# Designing a minibinder against a MarR family regulator

A phenylalanine flanked by a proline and an arginine marks one end of the binding site on this MarR family transcriptional regulator from Hymenobacteraceae. The rest of the site combines short helical stretches with neighboring loops.

Target sequence: MNIPYLDISGILAVQHRVLKDLKKKTGLRQRDWEVLCACQRLSLAKYPFTTAKVDTYLSGAYFLHCLYDSINLLLEKGYIRVVVEGKPFRPESYEMTYEGSSLVKRCSDEMRRLWERQEENLSGKMVDRFW

Starting minibinder, 87 residues: MPSIRELLDEMYNEALEVLRRVEETGDEDVRRDLEFILRMIARARDEAESGEISDEELDSIDDDDFMFFIFFEDRAVAEAERVLRRD

Folding the sequences together gives this model.
Amino acid sequence: MNIPYLDISGILAVQHRVLKDLKKKTGLRQRDWEVLCACQRLSLAKYPFTTAKVDTYLSGAYFLHCLYDSINLLLEKGYIRVVVEGKPFRPESYEMTYEGSSLVKRCSDEMRRLWERQEENLSGKMVDRFW
Amino acid sequence: MPSIRELLDEMYNEALEVLRRVEETGDEDVRRDLEFILRMIARARDEAESGEISDEELDSIDDDDFMFFIFFEDRAVAEAERVLRRD
Repeated sequence: MNIPYLDISGILAVQHRVLKDLKKKTGLRQRDWEVLCACQRLSLAKYPFTTAKVDTYLSGAYFLHCLYDSINLLLEKGYIRVVVEGKPFRPESYEMTYEGSSLVKRCSDEMRRLWERQEENLSGKMVDRFW
Repeated sequence: MPSIRELLDEMYNEALEVLRRVEETGDEDVRRDLEFILRMIARARDEAESGEISDEELDSIDDDDFMFFIFFEDRAVAEAERVLRRD
């Protein structure tokens, strides 16, 4: 699916609506959501993941201290958990909790639903404009 | 090949020198990343020097786990160099 114009502006609008509700319900901000989504993706490997793998998945978009702040918040709220405690020479590793995975699924499903509705409206408007 | 202790010392000194330069710029985010990395390296050096982690335990650390230090240190220094280049 490649609709560059609509993907950019439409995705941002849908994300804004869902993240506004998410922040009210959970306190998670956009960065925290992005980090949680990265964690969910990394969980597909069936092995615990580290902060370095999250950073790599996000292409280094955030300062390290910001990334750690998000990780700590996700731990505090129970969306991820520690599997191997960190030591100075061994990074702490994590896994998704059921609550974390469920939150990602619910919010992602809502974003998909809203995006599909927006696509239907825009497709209809495009057809009308050509007539 | 440099030992783990030599690598940690080199990384610490590099990050510290860069931090001193960054402090003059006022960039808070780069400063915080450098301070974070310095604390992480200092803790590792303290454990290596105290004998809490033996040389055998250091050699048994997964190479990917140790590359974690190098990865984040390189990132923080690169962020700092971009800021210093602007000034």

That phenylalanine, target F89, began surrounded by hydrophobic binder side chains. Binder helices 2 and 4 also reached across to target D55 and the stretch from G60 to H65. Substitutions always refer to the binder, and each candidate was built on the current lead, initially the starting design. All structures and outcomes here were computed, and none was confirmed by experiment.

## 1. V30A and F72V

In helix 2, V30 grazed target F63, while F72 in helix 4 rested against target T51, A52 and L64. Engineered into the current lead, V30A and F72V loosened predicted binding. A30 still grazed F63, but V72 only brushed L64, suggesting that valine was too short to fill the ring's place.

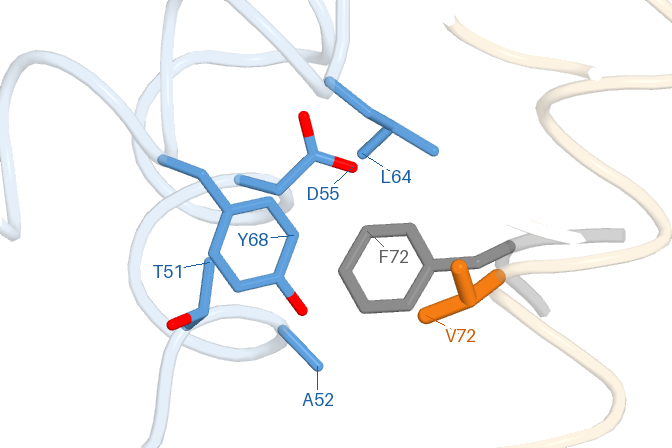
F72V near target T51, A52 and L64, with the old side chain gray, the new one orange and target residues blue. Throughout, dashed lines are the polar contacts of just the one model drawn; the text goes by what most predictions agree on, which may be fewer bonds.

## 2. D29G, D33L, F36E and F68L

Binder D29 hydrogen-bonded to target H65, and D33 to the backbone of L64 and H65. Binder F36 lay against target Y68, and binder F68 against A52 and P91. All told, the variant was predicted to bind far more weakly. No reliable pose emerged. Losing hydrogen bonds and aromatic surface together could explain this, though no single substitution can be blamed.

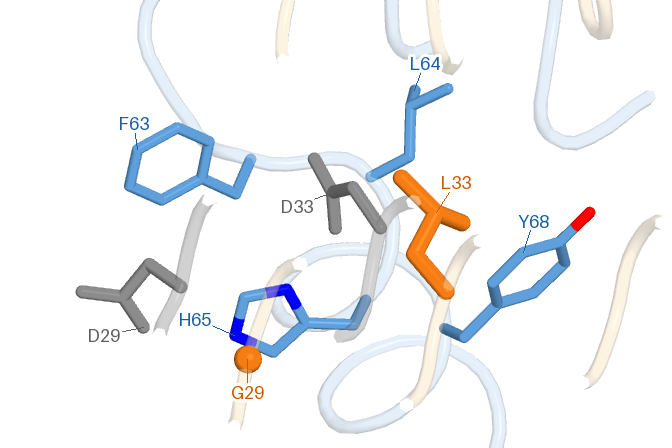
D33L and D29G beside target F63, L64 and H65.

## 3. L8I, F36L, I53L and L58F

Binder L8, I53 and L58 surrounded target F89, and F36 touched target Y68. With these substitutions, the modelled complex was about as stable as before, and they were not kept. The F89 contacts survived, and L36 reached both L64 and Y68. These positions apparently tolerated trading one hydrophobic shape for another.

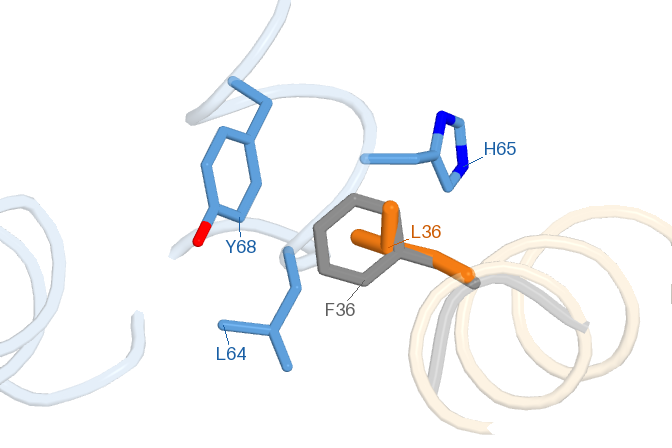
F36L near target L64, H65 and Y68.

## 4. A44L, I61L, F69L and R75F

Binder A44, I61 and F69 all touched target F89. R75, in helix 4, formed a salt bridge with target D55 and hydrogen bonds to the G60 and Y62 backbone. The variant was a far worse predicted binder than the current lead. Its placement was too uncertain to read contacts. Phenylalanine cannot supply arginine's polar bonds, and leucine at 44 may also have crowded F89.

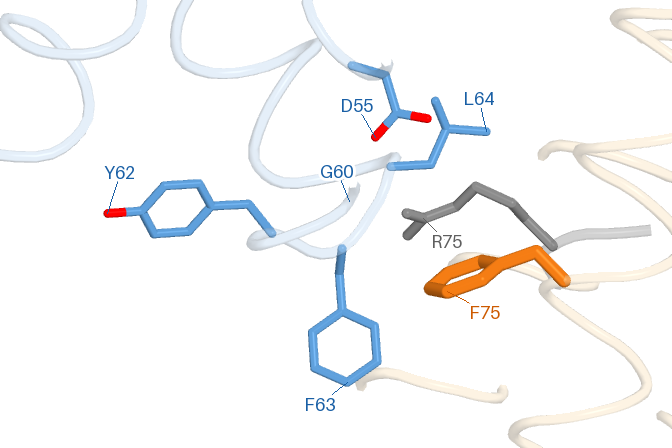
R75F among target D55, G60 and Y62.

## 5. R43K, E47D, F71Y and R75K

Binder R43 and E47 leaned on target P88, F71 skimmed A52, D55 and T56, and R75 linked D55 to the nearby backbone. Relative to the current lead, these substitutions seemed to favor complex formation in the prediction, and all were carried forward.

Y71 packed against A52 and D55 and hydrogen-bonded to D55 and T56, while K75 preserved the salt bridge and backbone bonds. D47 stayed on P88, whereas K43 made no lasting contact. Elsewhere, binder F36 reached target L64 and binder D65 reached target R90. The tyrosine hydroxyl is an appealing explanation, since it gave a loosely engaged ring polar partners, but its contribution was not isolated.

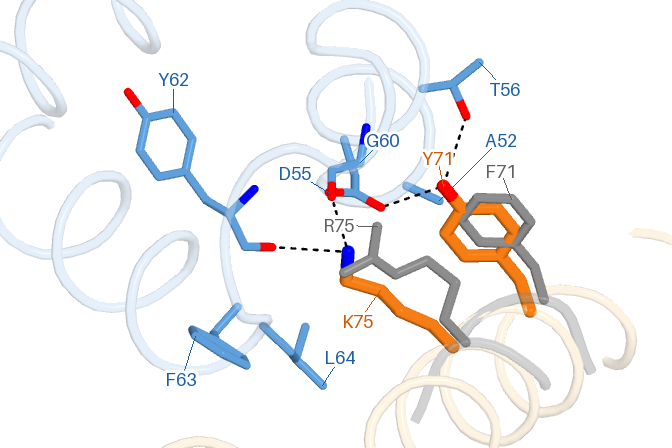
R75K and F71Y near target D55, T56, G60 and Y62.

## 6. R32K and I61T

R32 in helix 2 lay against target H65, and I61, in a binder loop, touched F89. The substitutions left the predicted hold neither tighter nor looser, and the current lead stayed. Both contacts persisted, presumably because lysine retains a long aliphatic stem and threonine a methyl group for packing.

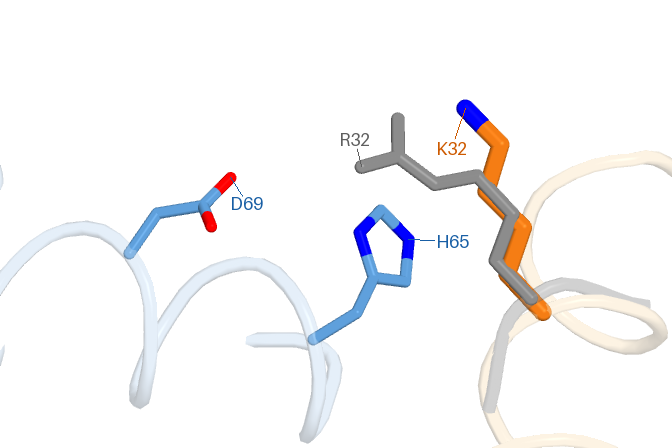
R32K near target H65 and D69.

## 7. D47L, L58T, D65N and F69Y

Along the target loop, binder D47 touched P88, L58 touched F89, D65 touched R90 and P91, and F69 touched P88 and F89. Introduced together, the substitutions preserved predicted binding and were not adopted. L47 remained on P88, and N65 and Y69 hydrogen-bonded to the backbone of F89 and P88, respectively. However, T58 and Y69 no longer packed against F89, so gains and losses may have cancelled.

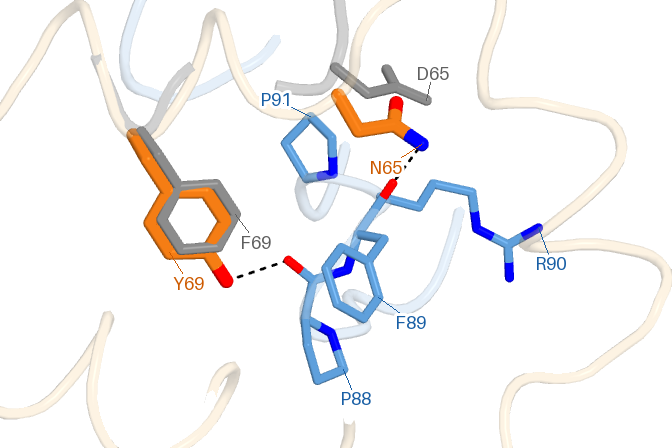
D65N and F69Y along target P88, F89, R90 and P91.

## 8. D29S, R32T, A44F and K75H

Binder D29 and R32 engaged target H65, A44 faced F89, and K75 paired with D55. Overall, this variant was expected to bind more weakly. S29 lost the H65 hydrogen bond, although T32 kept its contact. H75 hydrogen-bonded to D55 and Y62 but lacked the salt bridge and the G60 bond, plausibly because histidine is shorter and mostly neutral. F44 reached P88 and F89, while binder L8 and L58 lost F89, hinting at crowding.

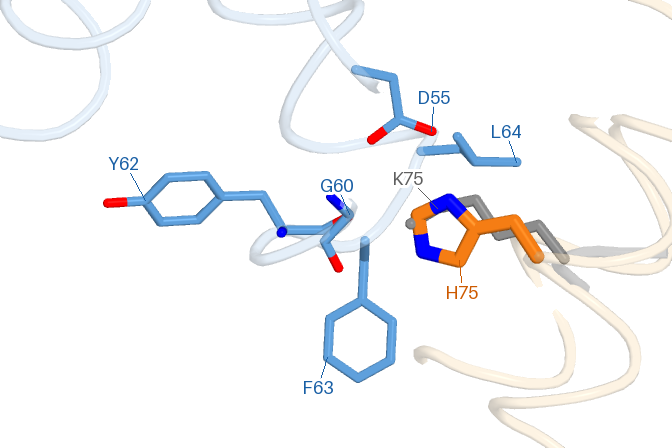
K75H beside target D55, G60 and Y62.

## 9. D29L, I37L, D47Y and K75V

Binder D29 bonded to target H65, I37 touched L64, D47 touched P88, and K75 bonded to D55, G60 and Y62. Once the binder acquired these substitutions, the computed complex was much less stable. V75 touched only L64, L29 packed without hydrogen bonding, and L37 drew away. Y47 added an F89 contact, but that probably could not offset leaving the target's carboxylate and backbone groups without lysine.

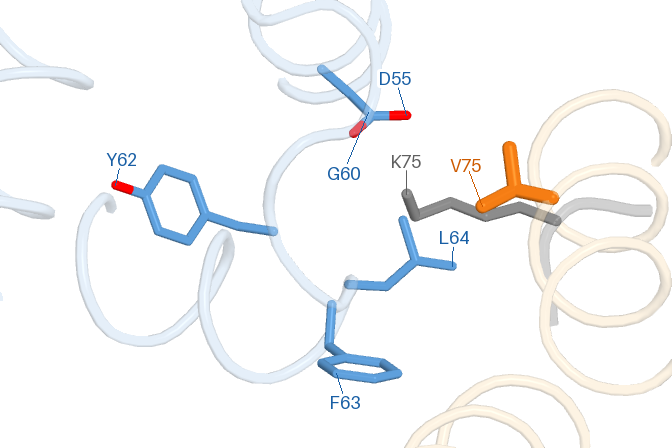
K75V near target D55, G60, Y62 and L64.

## 10. D33M and A44L

Both positions lie in helix 2, where D33 bonded to the backbone of target L64 and H65 and A44 sat against F89. The variant was modelled as a far worse binder than the current lead, and no dependable pose was found. Aspartate suits the exposed backbone NH groups at the start of a helix, a role methionine is unlikely to fill. A44L also appeared in candidate 4, so either substitution could be responsible.

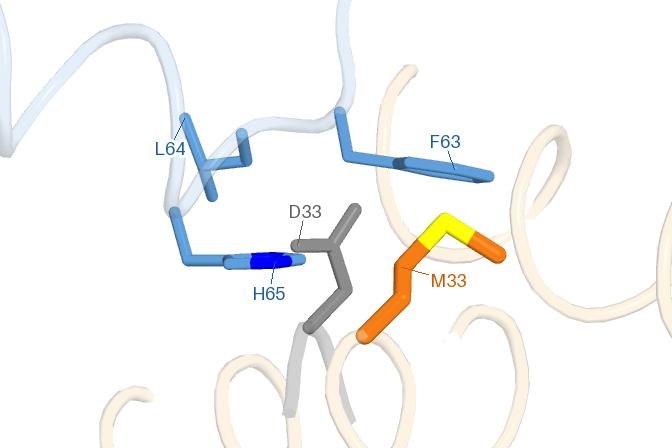
D33M facing target F63, L64 and H65.

## 11. R32E and F69P

Binder R32 packed against target H65, and F69 against P88 and F89. Compared with the current lead, the pair seemed to disfavor the modelled complex. E32 still touched H65 and P69 touched F89, but the binder shifted, losing the D29 hydrogen bond to H65 and the F68 contact with A52. Proline may have distorted helix 4, and the charge reversal at 32 may have contributed.

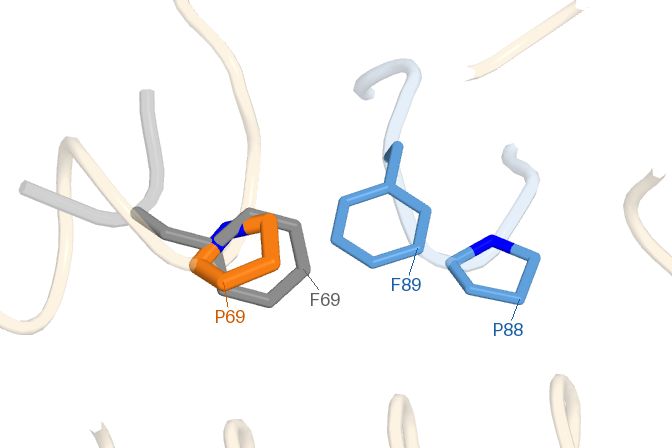
F69P next to target P88 and F89.

## 12. D47A and I53F

D47 in helix 2 touched target P88, and I53 in the following loop touched P88 and F89. With the pair in place, the predicted hold was tighter, and this candidate became the current lead.

A47 packed against both P88 and F89, and F53 against F89. Binder F68 gained target T50, while L8 lost F89 and F69 lost P88. Removing a charge beside nonpolar rings and adding an aromatic neighbor could each have helped, and their effects were not separated.

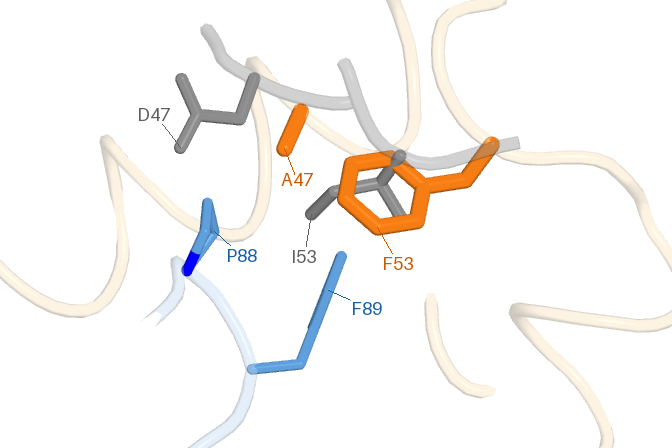
D47A and I53F around target P88 and F89.

## 13. V30A and K75R

Binder V30 brushed target F63, while K75 bonded to D55, G60 and Y62. Built into the current lead, the pair greatly loosened predicted binding. A30 still brushed F63 and R75 kept those polar bonds, so local contacts explain little. Binder F36 lost L64 and H65, and F68 lost T50, suggesting that the bulkier arginine may have altered how the helices sat.

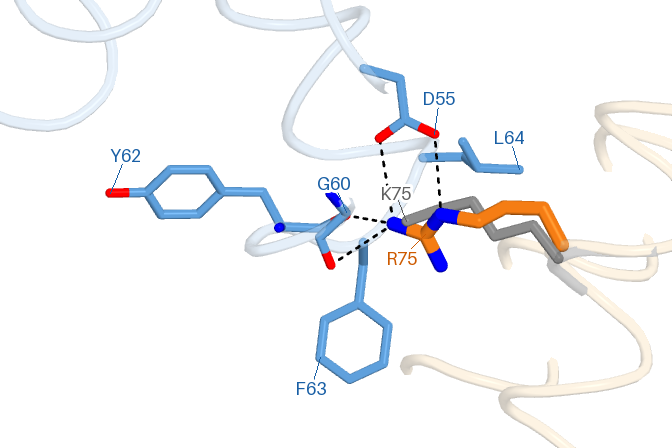
K75R among target D55, G60, Y62 and L64.

## 14. F68N and F69V

These neighboring rings in helix 4 covered different patches: F68 touched target T50, A52 and P91, and F69 touched F89. Taken together, the substitutions gave weaker predicted binding. N68 retained only P91, and V69 had no persistent contact. The smaller side chains probably left nonpolar target surface uncovered.

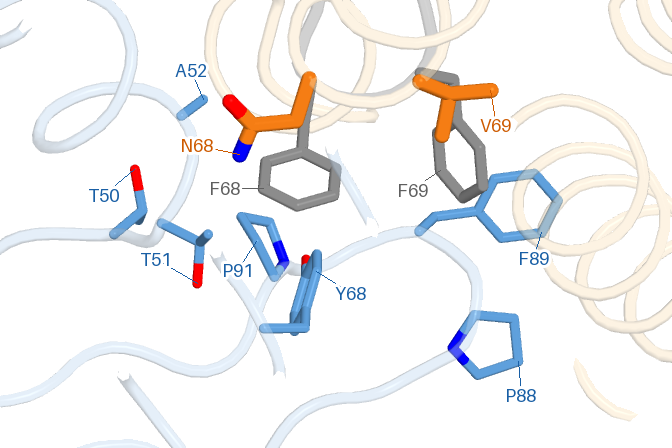
F68N and F69V near target T50, A52, F89 and P91.

## 15. N13D and V30A

Binder N13 had no lasting target contact, and V30 only grazed F63. With both substituted, the complex was predicted to be about as stable as before, and neither was kept. D13 and A30 stayed equally peripheral, while target F89 gained binder L8 and lost A48. This tolerance of V30A points toward F72V and K75R as the likelier causes of the losses in candidates 1 and 13.

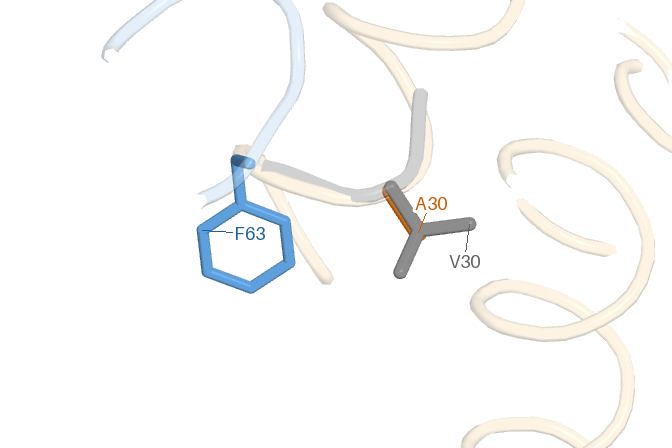
V30A beside target F63.

## 16. K43A and D63E

Binder K43 skimmed target P88, and binder D63 made no regular contact. The variant was about as good a predicted binder as the current lead, which was retained. Neither replacement engaged the target further, although binder A48 lost F89. A long side chain at 43 therefore seemed dispensable.

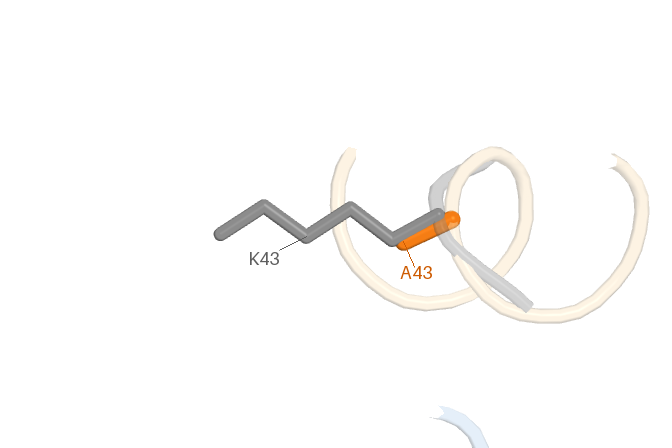
K43A, with no target residue close enough to be drawn.

## 17. D33N, A47H, F68H and F72E

Binder D33 bonded to the L64 and H65 backbone, A47 touched P88 and F89, and F68 and F72 packed around target A52. Against the current lead, the set appeared to strongly disfavor complex formation in the prediction. No trustworthy pose resulted. Polar groups on nonpolar patches, especially glutamate near target D55, were plausible liabilities, so this did not establish whether asparagine alone could replace D33.

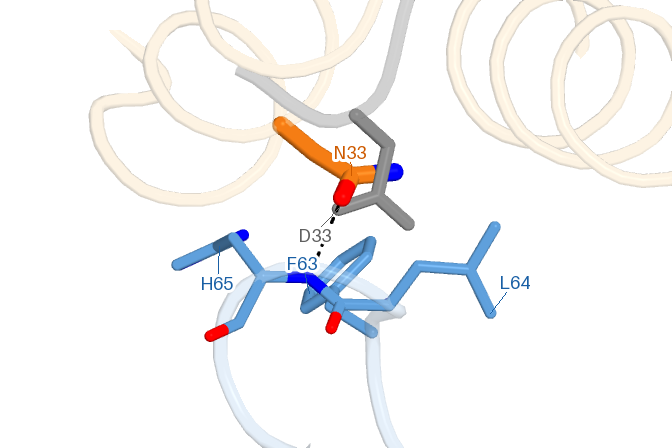
D33N facing target F63, L64 and H65.

## 18. R32T and K75R

Binder R32 rested on target H65, and K75 joined D55 to the G60 and Y62 backbone. After these substitutions, the computed hold was looser. T32 kept its contact, and R75 kept the salt bridge but lost the G60 hydrogen bond. As in candidate 13, binder F36 lost H65 and F68 lost T50. The repetition suggests that lysine fitted this design better, although arginine was never tested alone.

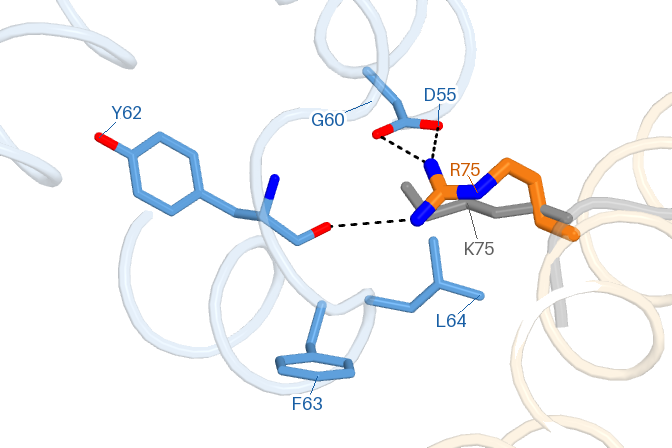
K75R near target D55, G60 and Y62.

## 19. R32Y, D65Q, F68V and F69M

Binder R32 touched target H65, D65 touched R90 and P91, F68 spanned T50, A52 and P91, and F69 touched F89. Placed in the current lead, the substitutions loosened predicted binding. Y32 stayed on H65 and Q65 added F89, but V68 kept only P91 and M69 merely brushed P88. As in candidate 14, removing both rings probably cost more packing than could be recovered.

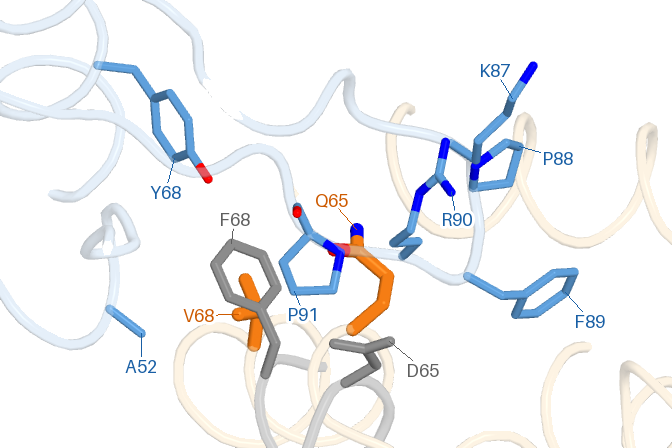
F68V and D65Q near target A52, F89, R90 and P91.

## What this target wants from a binder

Candidate 12 was the best design overall, with a confidently modelled interface and far stronger predicted binding than the start. It carried R43K, E47A (by way of D47), I53F, F71Y and R75K.

Final sequence: MPSIRELLDEMYNEALEVLRRVEETGDEDVRRDLEFILRMIAKARDAAESGEFSDEELDSIDDDDFMFFIYFEDKAVAEAERVLRRD

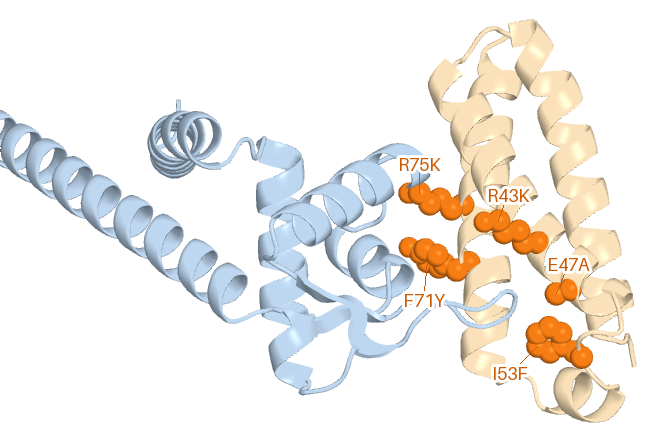
The final complex, with the target pale blue, the binder pale orange and side chains that differ from the start as orange spheres.

Around target F89, the predictions favor a largely nonpolar enclosure, with alanine at binder 44 and 47 and phenylalanine at 53 and 69. Around target A52, they favor phenylalanine at binder 68 and 72, reaching toward P91 and L64, respectively.

The polar patches appear to need matched partners: tyrosine at binder 71 for target D55 and T56, lysine at 75 for D55 and the G60 and Y62 backbone, aspartate at 33 for the L64 and H65 backbone, and aspartate at 29 for H65. Binder 13, 30, 43 and 63 seemed permissive, and 8, 36, 58 and 61 accepted modest changes.

Because substitutions always came in groups, these preferences remain inferences. The predictions argue against replacing D33, enlarging A44, shrinking F68 or F72, putting proline at 69, or exchanging K75 for an uncharged residue or even for arginine.